Editing a helical minibinder against an HTH cro/C1-type protein

A leucine set among acidic side chains is the most distinctive residue of this site, a largely helical surface on a bacterial HTH cro/C1-type domain-containing protein.

Target sequence: MSTETIGEKLRHIREEKELPLRKVAALLDIDVAILSKMERGERRITKEVVLKLADIYGYNADDLLVSFLSDKILYEIQDEDLGIEALKVAEERAKYIKANKKK

Starting binder, 82 residues: SDKFSPEELEAIREDFRREFEAAVAEGPRAARLTYLYARIIFFIILSENGDDDDEVEDRMRAMEADMEDVRRRALAEEEAAQ

This is the structural model for those sequences.
Amino acid sequence: MSTETIGEKLRHIREEKELPLRKVAALLDIDVAILSKMERGERRITKEVVLKLADIYGYNADDLLVSFLSDKILYEIQDEDLGIEALKVAEERAKYIKANKKK
Amino acid sequence: SDKFSPEELEAIREDFRREFEAAVAEGPRAARLTYLYARIIFFIILSENGDDDDEVEDRMRAMEADMEDVRRRALAEEEAAQ
């Protein structure tokens, strides 16, 4: 059961590819410490960075985007007693809105 | 498949503003619930529309401003009625 953050997922992919932090940080043109913080969840990761890393790692971009979006949504509902109820409503309403954008 | 146009996104945002107005008038629980799911739904729509981070952030910020304005107006109406 995967509950890892996007940062943790990116770290595990990098480690499986046996790529050192410095090499990846250089490809992103950022400080090694910043990339390390992103992987530990101590620094915000943008969608742009996620997509760049998908390309660098040769990893499925859609899978990483799902993880990225999941983290953003969970952050919005963290510590909300109505959060799960809101998610249930959101799933049904989002499907409806997209289905009614016909063609 | 097809992207939502800027006009369609504005219409969706306006629909949620009106829904939130109704929820605030109904009571605190409805307002809290509507606030949460409207933001989640809009975020999903924007994210799947392929818009970049800055555009998603700007539109989400606009929705938040709508909701704060609704709350501010509702509070002012209650104070005027006292």
């Amino acid at each position: 059961m995967s509950t890892e953050t996007i940062g943790e997922k990116l770290r595990h992919i990098r480690e499986e590819k046996e790529l050192p932090l410095r090499k990846v940080a250089a490809l992103l043109d950022i400080d090694v410490a910043i990339l390390s913080k992103m992987e530990r969840g101590e620094r915000r990761i943008t969608k742009e960075v996620v997509l760049k890393l998908a390309d660098i790692y040769g990893y499925n971009a859609d899978d990483l985007l799902v993880s990225f979006l999941s983290d953003k949504i969970l952050y919005e509902i963290q510590d909300e007693d109505l959060g799960i109820e809101a998610l249930k409503v959101a799933e049904e309403r989002a499907k409806y809105i997209k289905a009614n954008k016909k063609k | 498949s097809d992207k939502f146009s800027p006009e369609e996104l504005e219409a969706i945002r306006e629909d949620f503003r009106r829904e939130f107005e109704a929820a605030v008038a109904e009571g605190p629980r409805a307002a809290r619930l509507t606030y949460l799911y409207a933001r989640i739904i809009f975020f999903i729509i924007l994210s799947e529309n392929g818009d970049d981070d800055d555009e998603v952030e700007d539109r989400m910020r606009a929705m938040e401003a709508d909701m704060e304005d609704v709350r501010r107006r509702a509070l002012a109406e209650e104070e005027a009625a006292q």

All structures and effects described here come from computer prediction, not measurement. Edits are always in the binder, and each variant is compared with the template, the best design up to that point.

What happens with p.Asp2Leu + p.Phe43Ile, in the N-terminal loop and helix 2? The modelled interface improves, and this variant becomes the template. Asp2 only grazed the target's Lys101, whereas leucine rests against Lys101 and Lys103. Phe43 lay on the target's Leu69, Lys72 and Ile73; the smaller isoleucine meets Lys72 and Glu76. Neither edit can be credited alone.

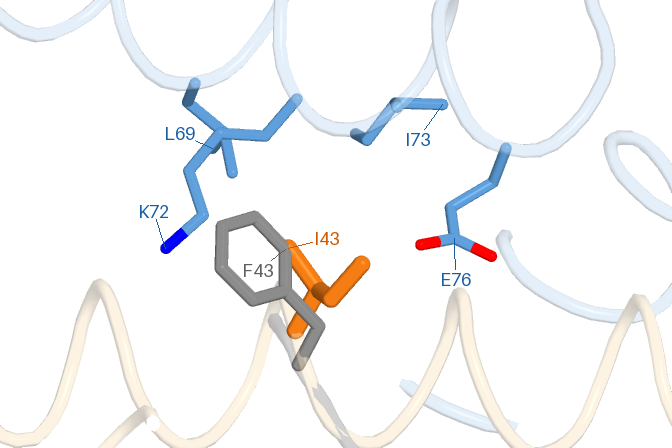
p.Phe43Ile, with the old side chain gray, the new one orange and target Leu69, Lys72, Ile73 and Glu76 blue. The close-ups each come from a single predicted structure, whose polar contacts are dashed; the text follows the consensus of the predictions, so the two can differ.

How does p.Phe4Leu + p.Arg32Val fare? It is predicted to impair binding severely. Leu4 gives up phenylalanine's hold on the target's Ile97, Lys98 and Lys101. In helix 2, Val32 still touches target Leu82 but cannot form arginine's salt bridges to Glu80 and Asp81. Either loss could be responsible.

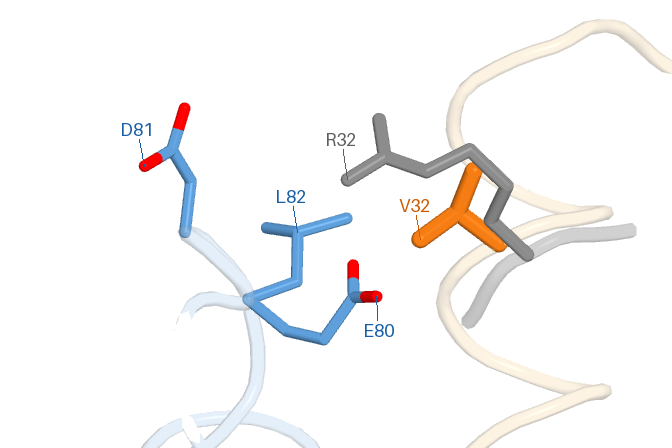
p.Arg32Val beside target Glu80, Asp81 and Leu82.

What comes of p.Leu2Val + p.Glu8His, near the N-terminus? Predicted binding is essentially unchanged, so the template stays. Val2 makes a backbone hydrogen bond to the target's Lys101 and leans on Lys102. His8, in helix 1, trades a salt bridge with Lys101 for a hydrogen bond to its backbone. Gains and losses may cancel.

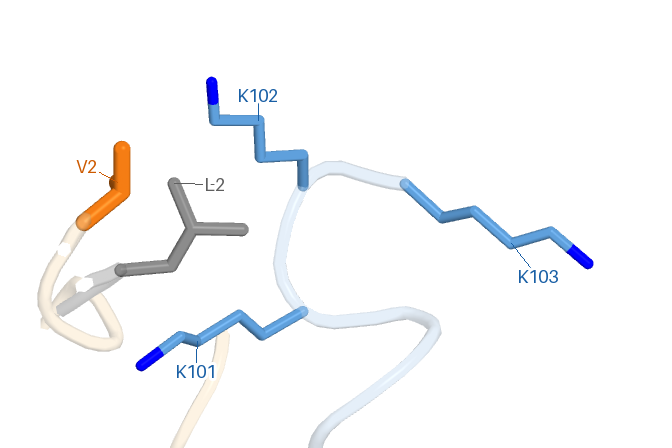
p.Leu2Val beside target Lys101, Lys102 and Lys103.

What does p.Ile41Phe do in helix 2? The modelled interface deteriorates. Isoleucine sat against the target's Ala90 and Arg93, while the ring shifts to Arg93, Ala94 and Ile97, and the binder's Ile45 loses touch with Ile97. The larger side chain probably crowds a closely fitted patch.

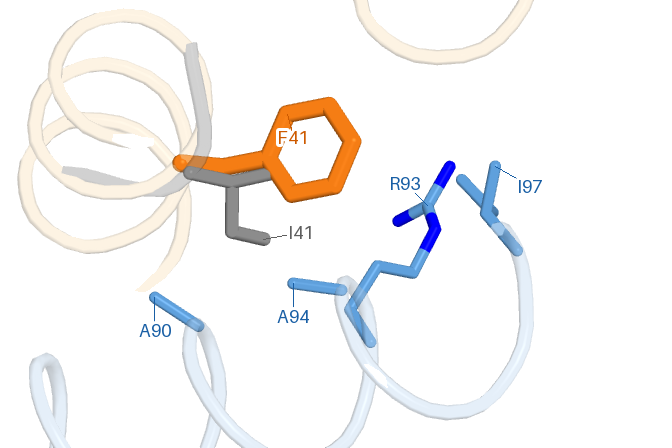
p.Ile41Phe beside target Ala90, Arg93, Ala94 and Ile97.

And p.Leu33Arg, earlier in that helix? It makes no real difference to predicted binding and is not kept. Leucine's packing on the target's Leu82, Glu85 and Ala86 gives way to a salt bridge with Glu85, while the binder's Arg29 loses its own bridge there. One arginine seems simply to take over from another.

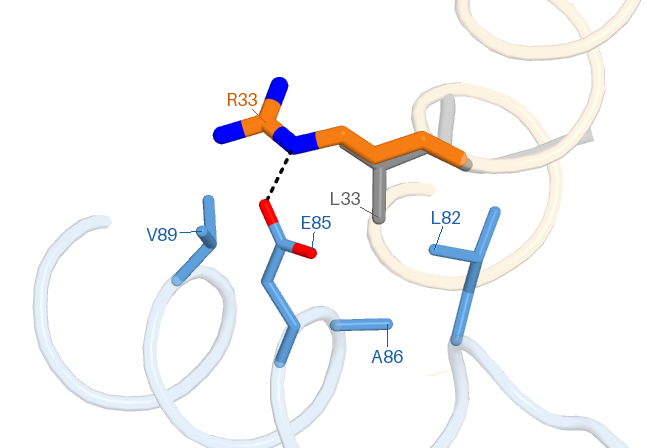
p.Leu33Arg beside target Leu82, Glu85, Ala86 and Val89.

What is the effect of p.Leu2Ser? It is expected to help, and Ser2 enters the template. Serine merely brushes the target's Lys101, where leucine lay against Lys101 and Lys103. The contacts do not explain the gain, though a small polar residue may suit an exposed chain end.

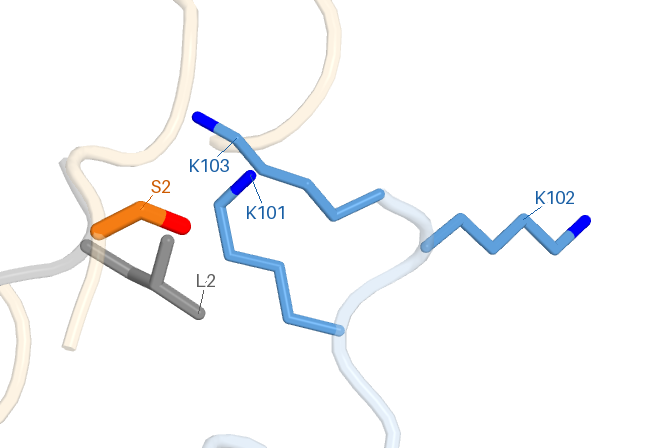
p.Leu2Ser beside target Lys101, Lys102 and Lys103.

Where does p.Arg29Trp, in helix 2, lead? The modelled interface deteriorates sharply. Tryptophan keeps the contact with the target's Leu82 but forfeits the salt bridge to Glu85. A bulky neutral ring appears a poor substitute for positive charge beside this acidic stretch.

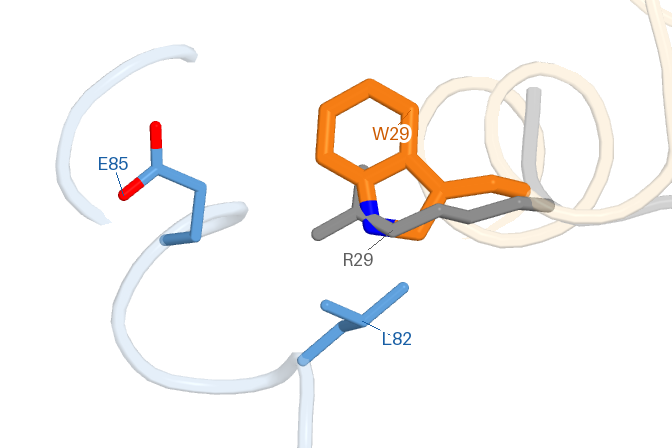
p.Arg29Trp beside target Leu82 and Glu85.

What about p.Tyr37Met, midway along helix 2? It is expected to hurt badly. Tyrosine covered the target's Ala86, Val89 and Ala90; methionine leaves Ala86 and reaches toward Arg93. A broad, rigid ring may cover these small residues better than a flexible chain does.

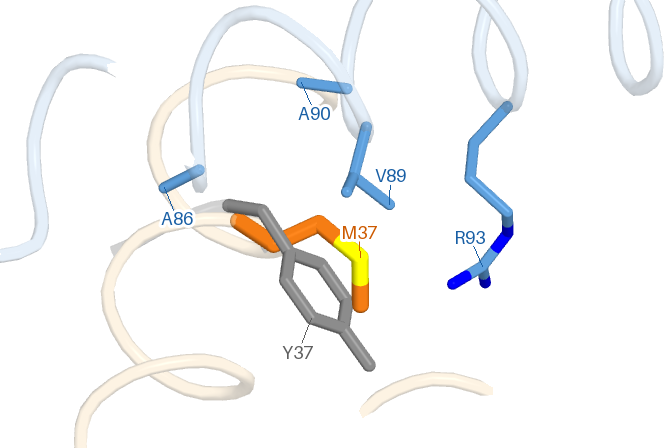
p.Tyr37Met beside target Ala86, Val89, Ala90 and Arg93.

How does the design respond to p.Ile40Ser, a turn further on? It is predicted to impair binding greatly, and the binder can no longer be placed with confidence. Isoleucine nestled among the target's Ile73, Ile77, Ala86, Leu87 and Ala90. Small, polar serine would presumably leave this hydrophobic hollow unfilled.

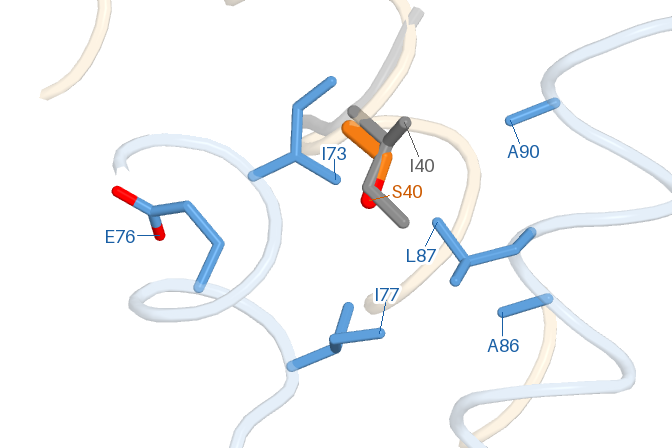
p.Ile40Ser beside target Ile73, Ile77, Ala86, Leu87 and Ala90.

What follows from p.Leu33Tyr + p.Arg39Lys, both in helix 2? The modelled interface deteriorates drastically, and the binder's position is too uncertain to read new contacts. Leu33 had lain on the target's Leu82, Glu85 and Ala86, and Arg39 had paired with Glu76. Tyrosine's bulk or lysine's shorter reach could be the cause.

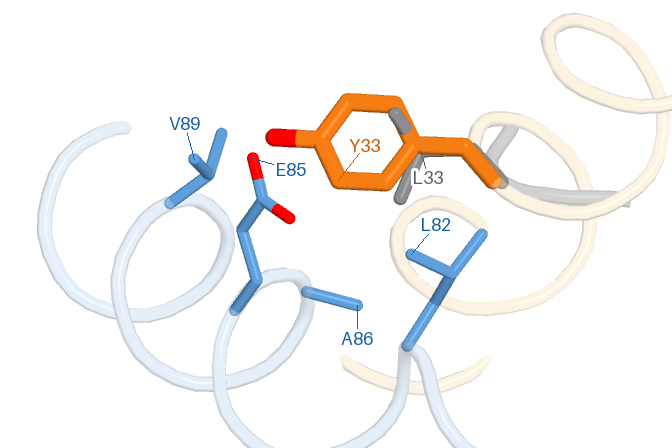
p.Leu33Tyr beside target Leu82, Glu85, Ala86 and Val89.

What does p.Val56Ser do in helix 3? Predicted binding holds level, and the template stands. Valine only skimmed the target's Lys72, and serine has no lasting contact, so there was probably little to lose.

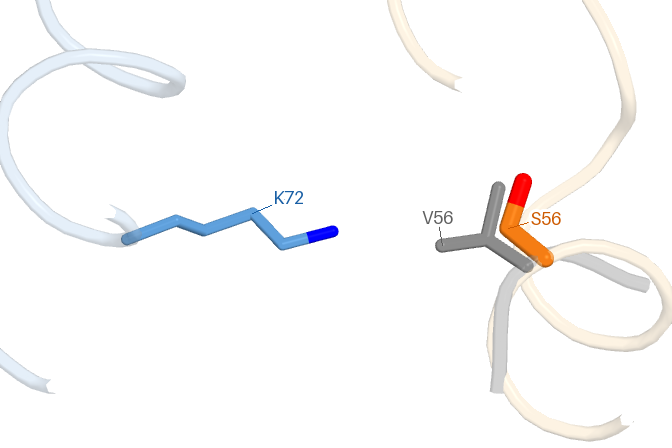
p.Val56Ser beside target Lys72.

How does p.Arg32Met + p.Glu48Ile, toward opposite ends of helix 2, turn out? The pair is expected to hurt considerably. Met32 lies against the target's Glu80 and Leu82 without the salt bridges to Glu80 and Asp81. Ile48 loses glutamate's bridge to target Lys98 and finds no stable partner. Both remove charge pairing, and their shares cannot be separated.

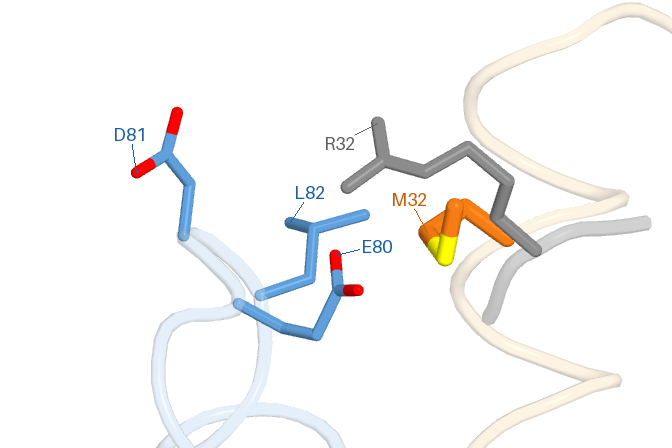
p.Arg32Met beside target Glu80, Asp81 and Leu82.

What happens with p.Glu8Asp, in helix 1? It is predicted to impair binding. In this template glutamate only brushes the target's Lys101 and Lys102, while the shorter aspartate touches Lys102 and hydrogen-bonds to its backbone. These contacts do not account for the decline, but aspartate's lower helix propensity might.

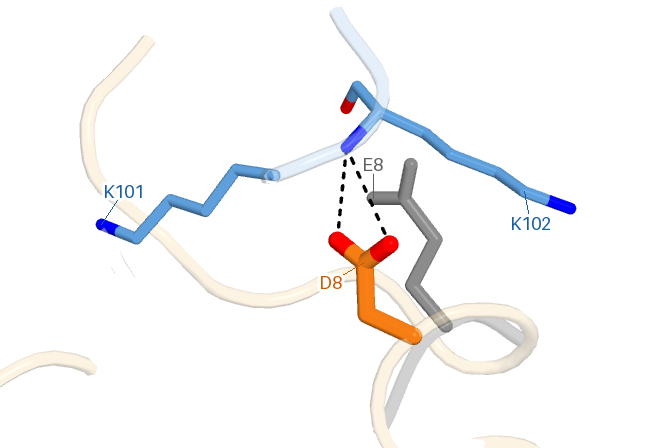
p.Glu8Asp beside target Lys101 and Lys102.

And p.Ile45Val, late in helix 2? The modelled interface is about as good as before, and isoleucine stays. Removing a methyl group reduces packing on the target's Ile97 to a glancing touch, which suggests that this contact need not be tight.

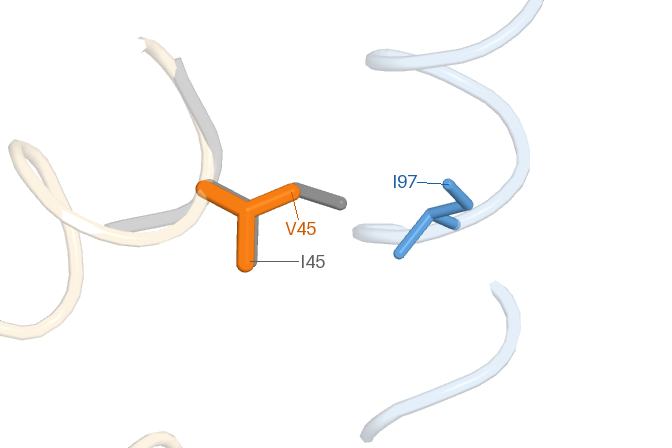
p.Ile45Val beside target Ile97.

What comes of p.Leu36Met, in the same helix? It is expected to hurt. Methionine meets the same target residues as leucine, Glu80, Leu82 and Ala86, but the binder's Ile40 loses its contact with Ala86. Leucine's branched shape may fit more snugly.

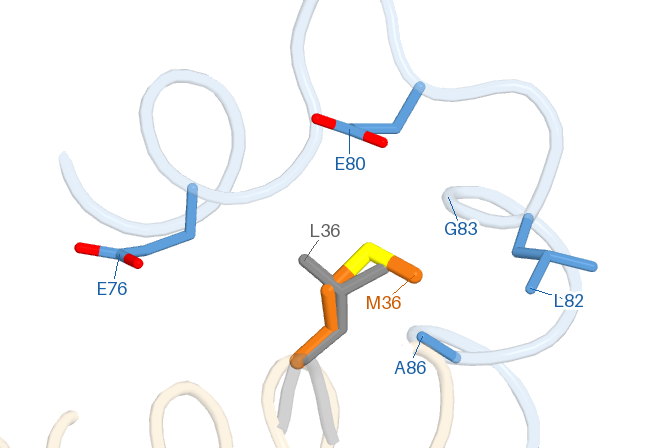
p.Leu36Met beside target Glu80, Leu82 and Ala86.

What about p.Leu36Glu at that position? The modelled interface deteriorates steeply. Glutamate abandons the target's Glu80, Leu82 and Ala86 and hydrogen-bonds to the backbone of Gln78 and Asp79, close to Asp79's negative charge. Lost hydrophobic packing and repulsion likely outweigh the new bonds, including a salt bridge from binder Arg32 to Asp79.

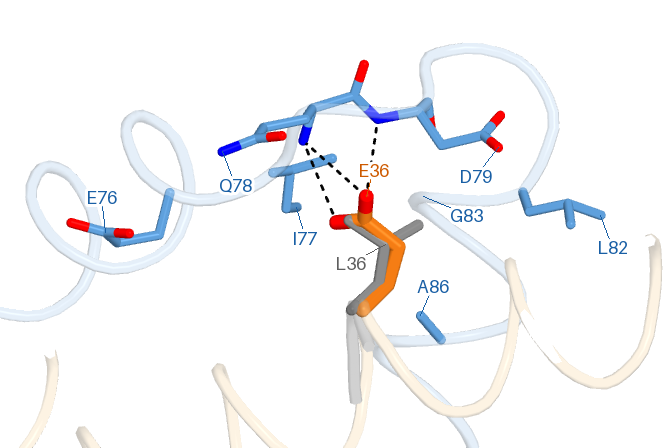
p.Leu36Glu beside target Gln78, Asp79, Leu82 and Ala86.

How does p.Arg32Phe fare? It is predicted to impair binding heavily. The ring rests on the target's Glu80, losing the Leu82 contact and the salt bridges to Glu80 and Asp81. This edit isolates position 32 and, consistent with the valine and methionine variants, suggests that the acidic loop needs a positive partner.

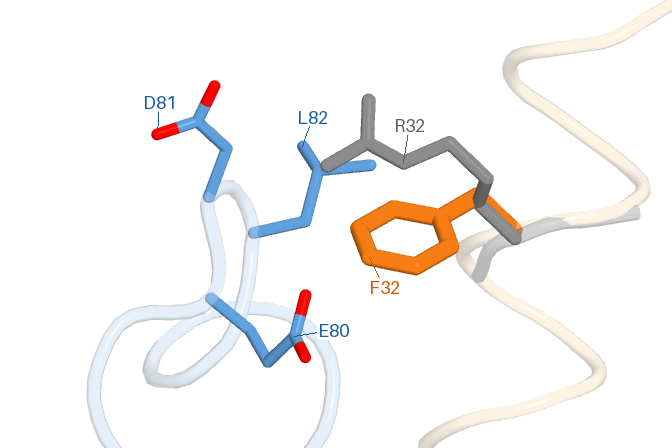
p.Arg32Phe beside target Glu80, Asp81 and Leu82.

What is the effect of p.Ser47Glu, near the end of helix 2? It is predicted to improve binding and joins the template. Serine hardly reached the target's Lys47 and Leu69. Glutamate forms salt bridges with target Lys47 and Lys72 and lies against Phe68 and Leu69. Its length and charge both seem to suit this basic patch.

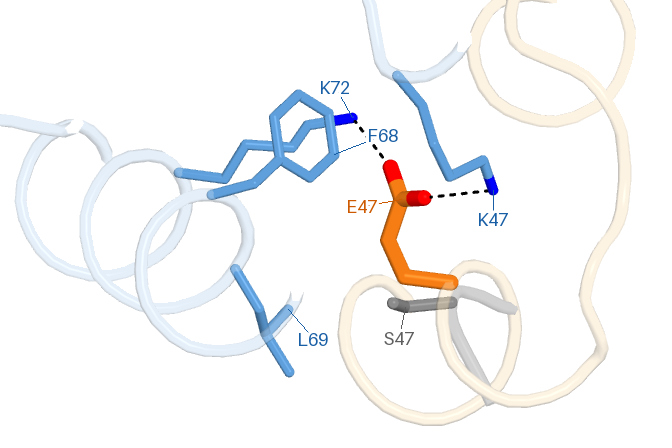
p.Ser47Glu beside target Lys47, Phe68, Leu69 and Lys72.

Where does p.Phe4Pro, in the N-terminal loop, lead? The modelled interface deteriorates. Phenylalanine spanned the target's Ile97, Lys98 and Lys101, but proline scarcely reaches Lys101, and the binder's Lys3 and Glu8 lose their bonds to that lysine. The ring probably anchors the loop, which also fits leucine's earlier loss of contact here.

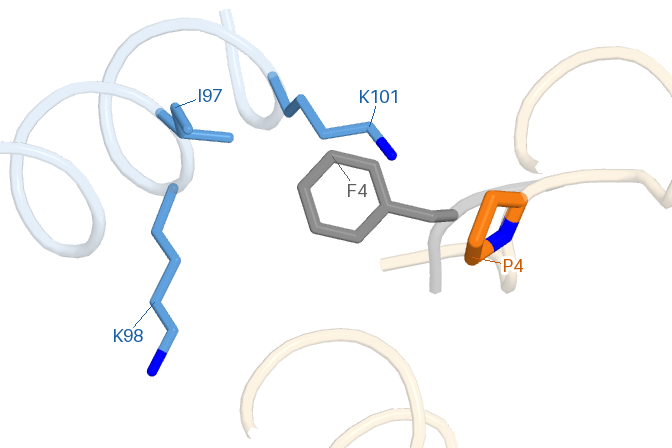
p.Phe4Pro beside target Ile97, Lys98 and Lys101.

The best design overall carries p.Asp2Ser + p.Phe43Ile + p.Ser47Glu. It is predicted to bind far better than the starting binder, with a confidently modelled interface.

Final sequence: SSKFSPEELEAIREDFRREFEAAVAEGPRAARLTYLYARIIFIIILEENGDDDDEVEDRMRAMEADMEDVRRRALAEEEAAQ

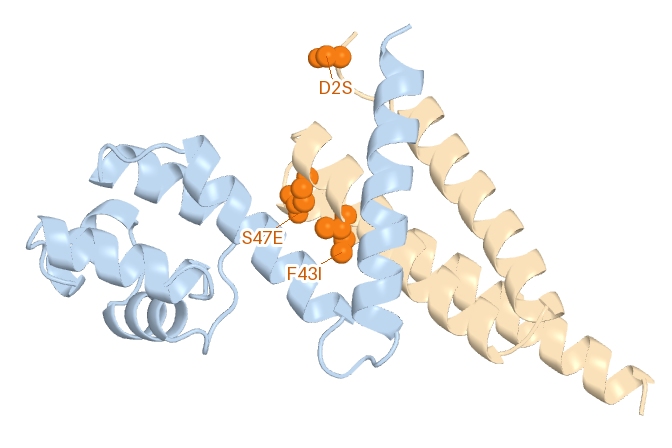
The final complex, with the target pale blue, the binder pale orange and side chains that differ from the start as orange spheres.

The predictions favor a closely fitted hydrophobic face on the binder's helix 2. Ile40 fills the hollow around the target's Ile73, Ile77 and Leu87, while branched Leu36, aromatic Tyr37 and compact Ile41 cover the surface from target Leu82 to Ala94. Outside that helix, the binder's Phe4 supplies a ring against target Ile97, Lys98 and Lys101.

Around this face they favor complementary charge: arginine at binder positions 29 and 32 for the target's Glu85, Glu80 and Asp81, and glutamate at 47 for its Lys47 and Lys72. The binder's Arg39 and Glu48 also form salt bridges, but neither was tested alone. Position 2 does well with serine, and positions 33, 45 and 56 tolerate arginine, valine and serine respectively. The predictions argue against neutral rings at 29 or 32, methionine at 36 or 37, an acid at 36, a small polar residue at 40, extra bulk at 41, proline at 4 and aspartate at 8.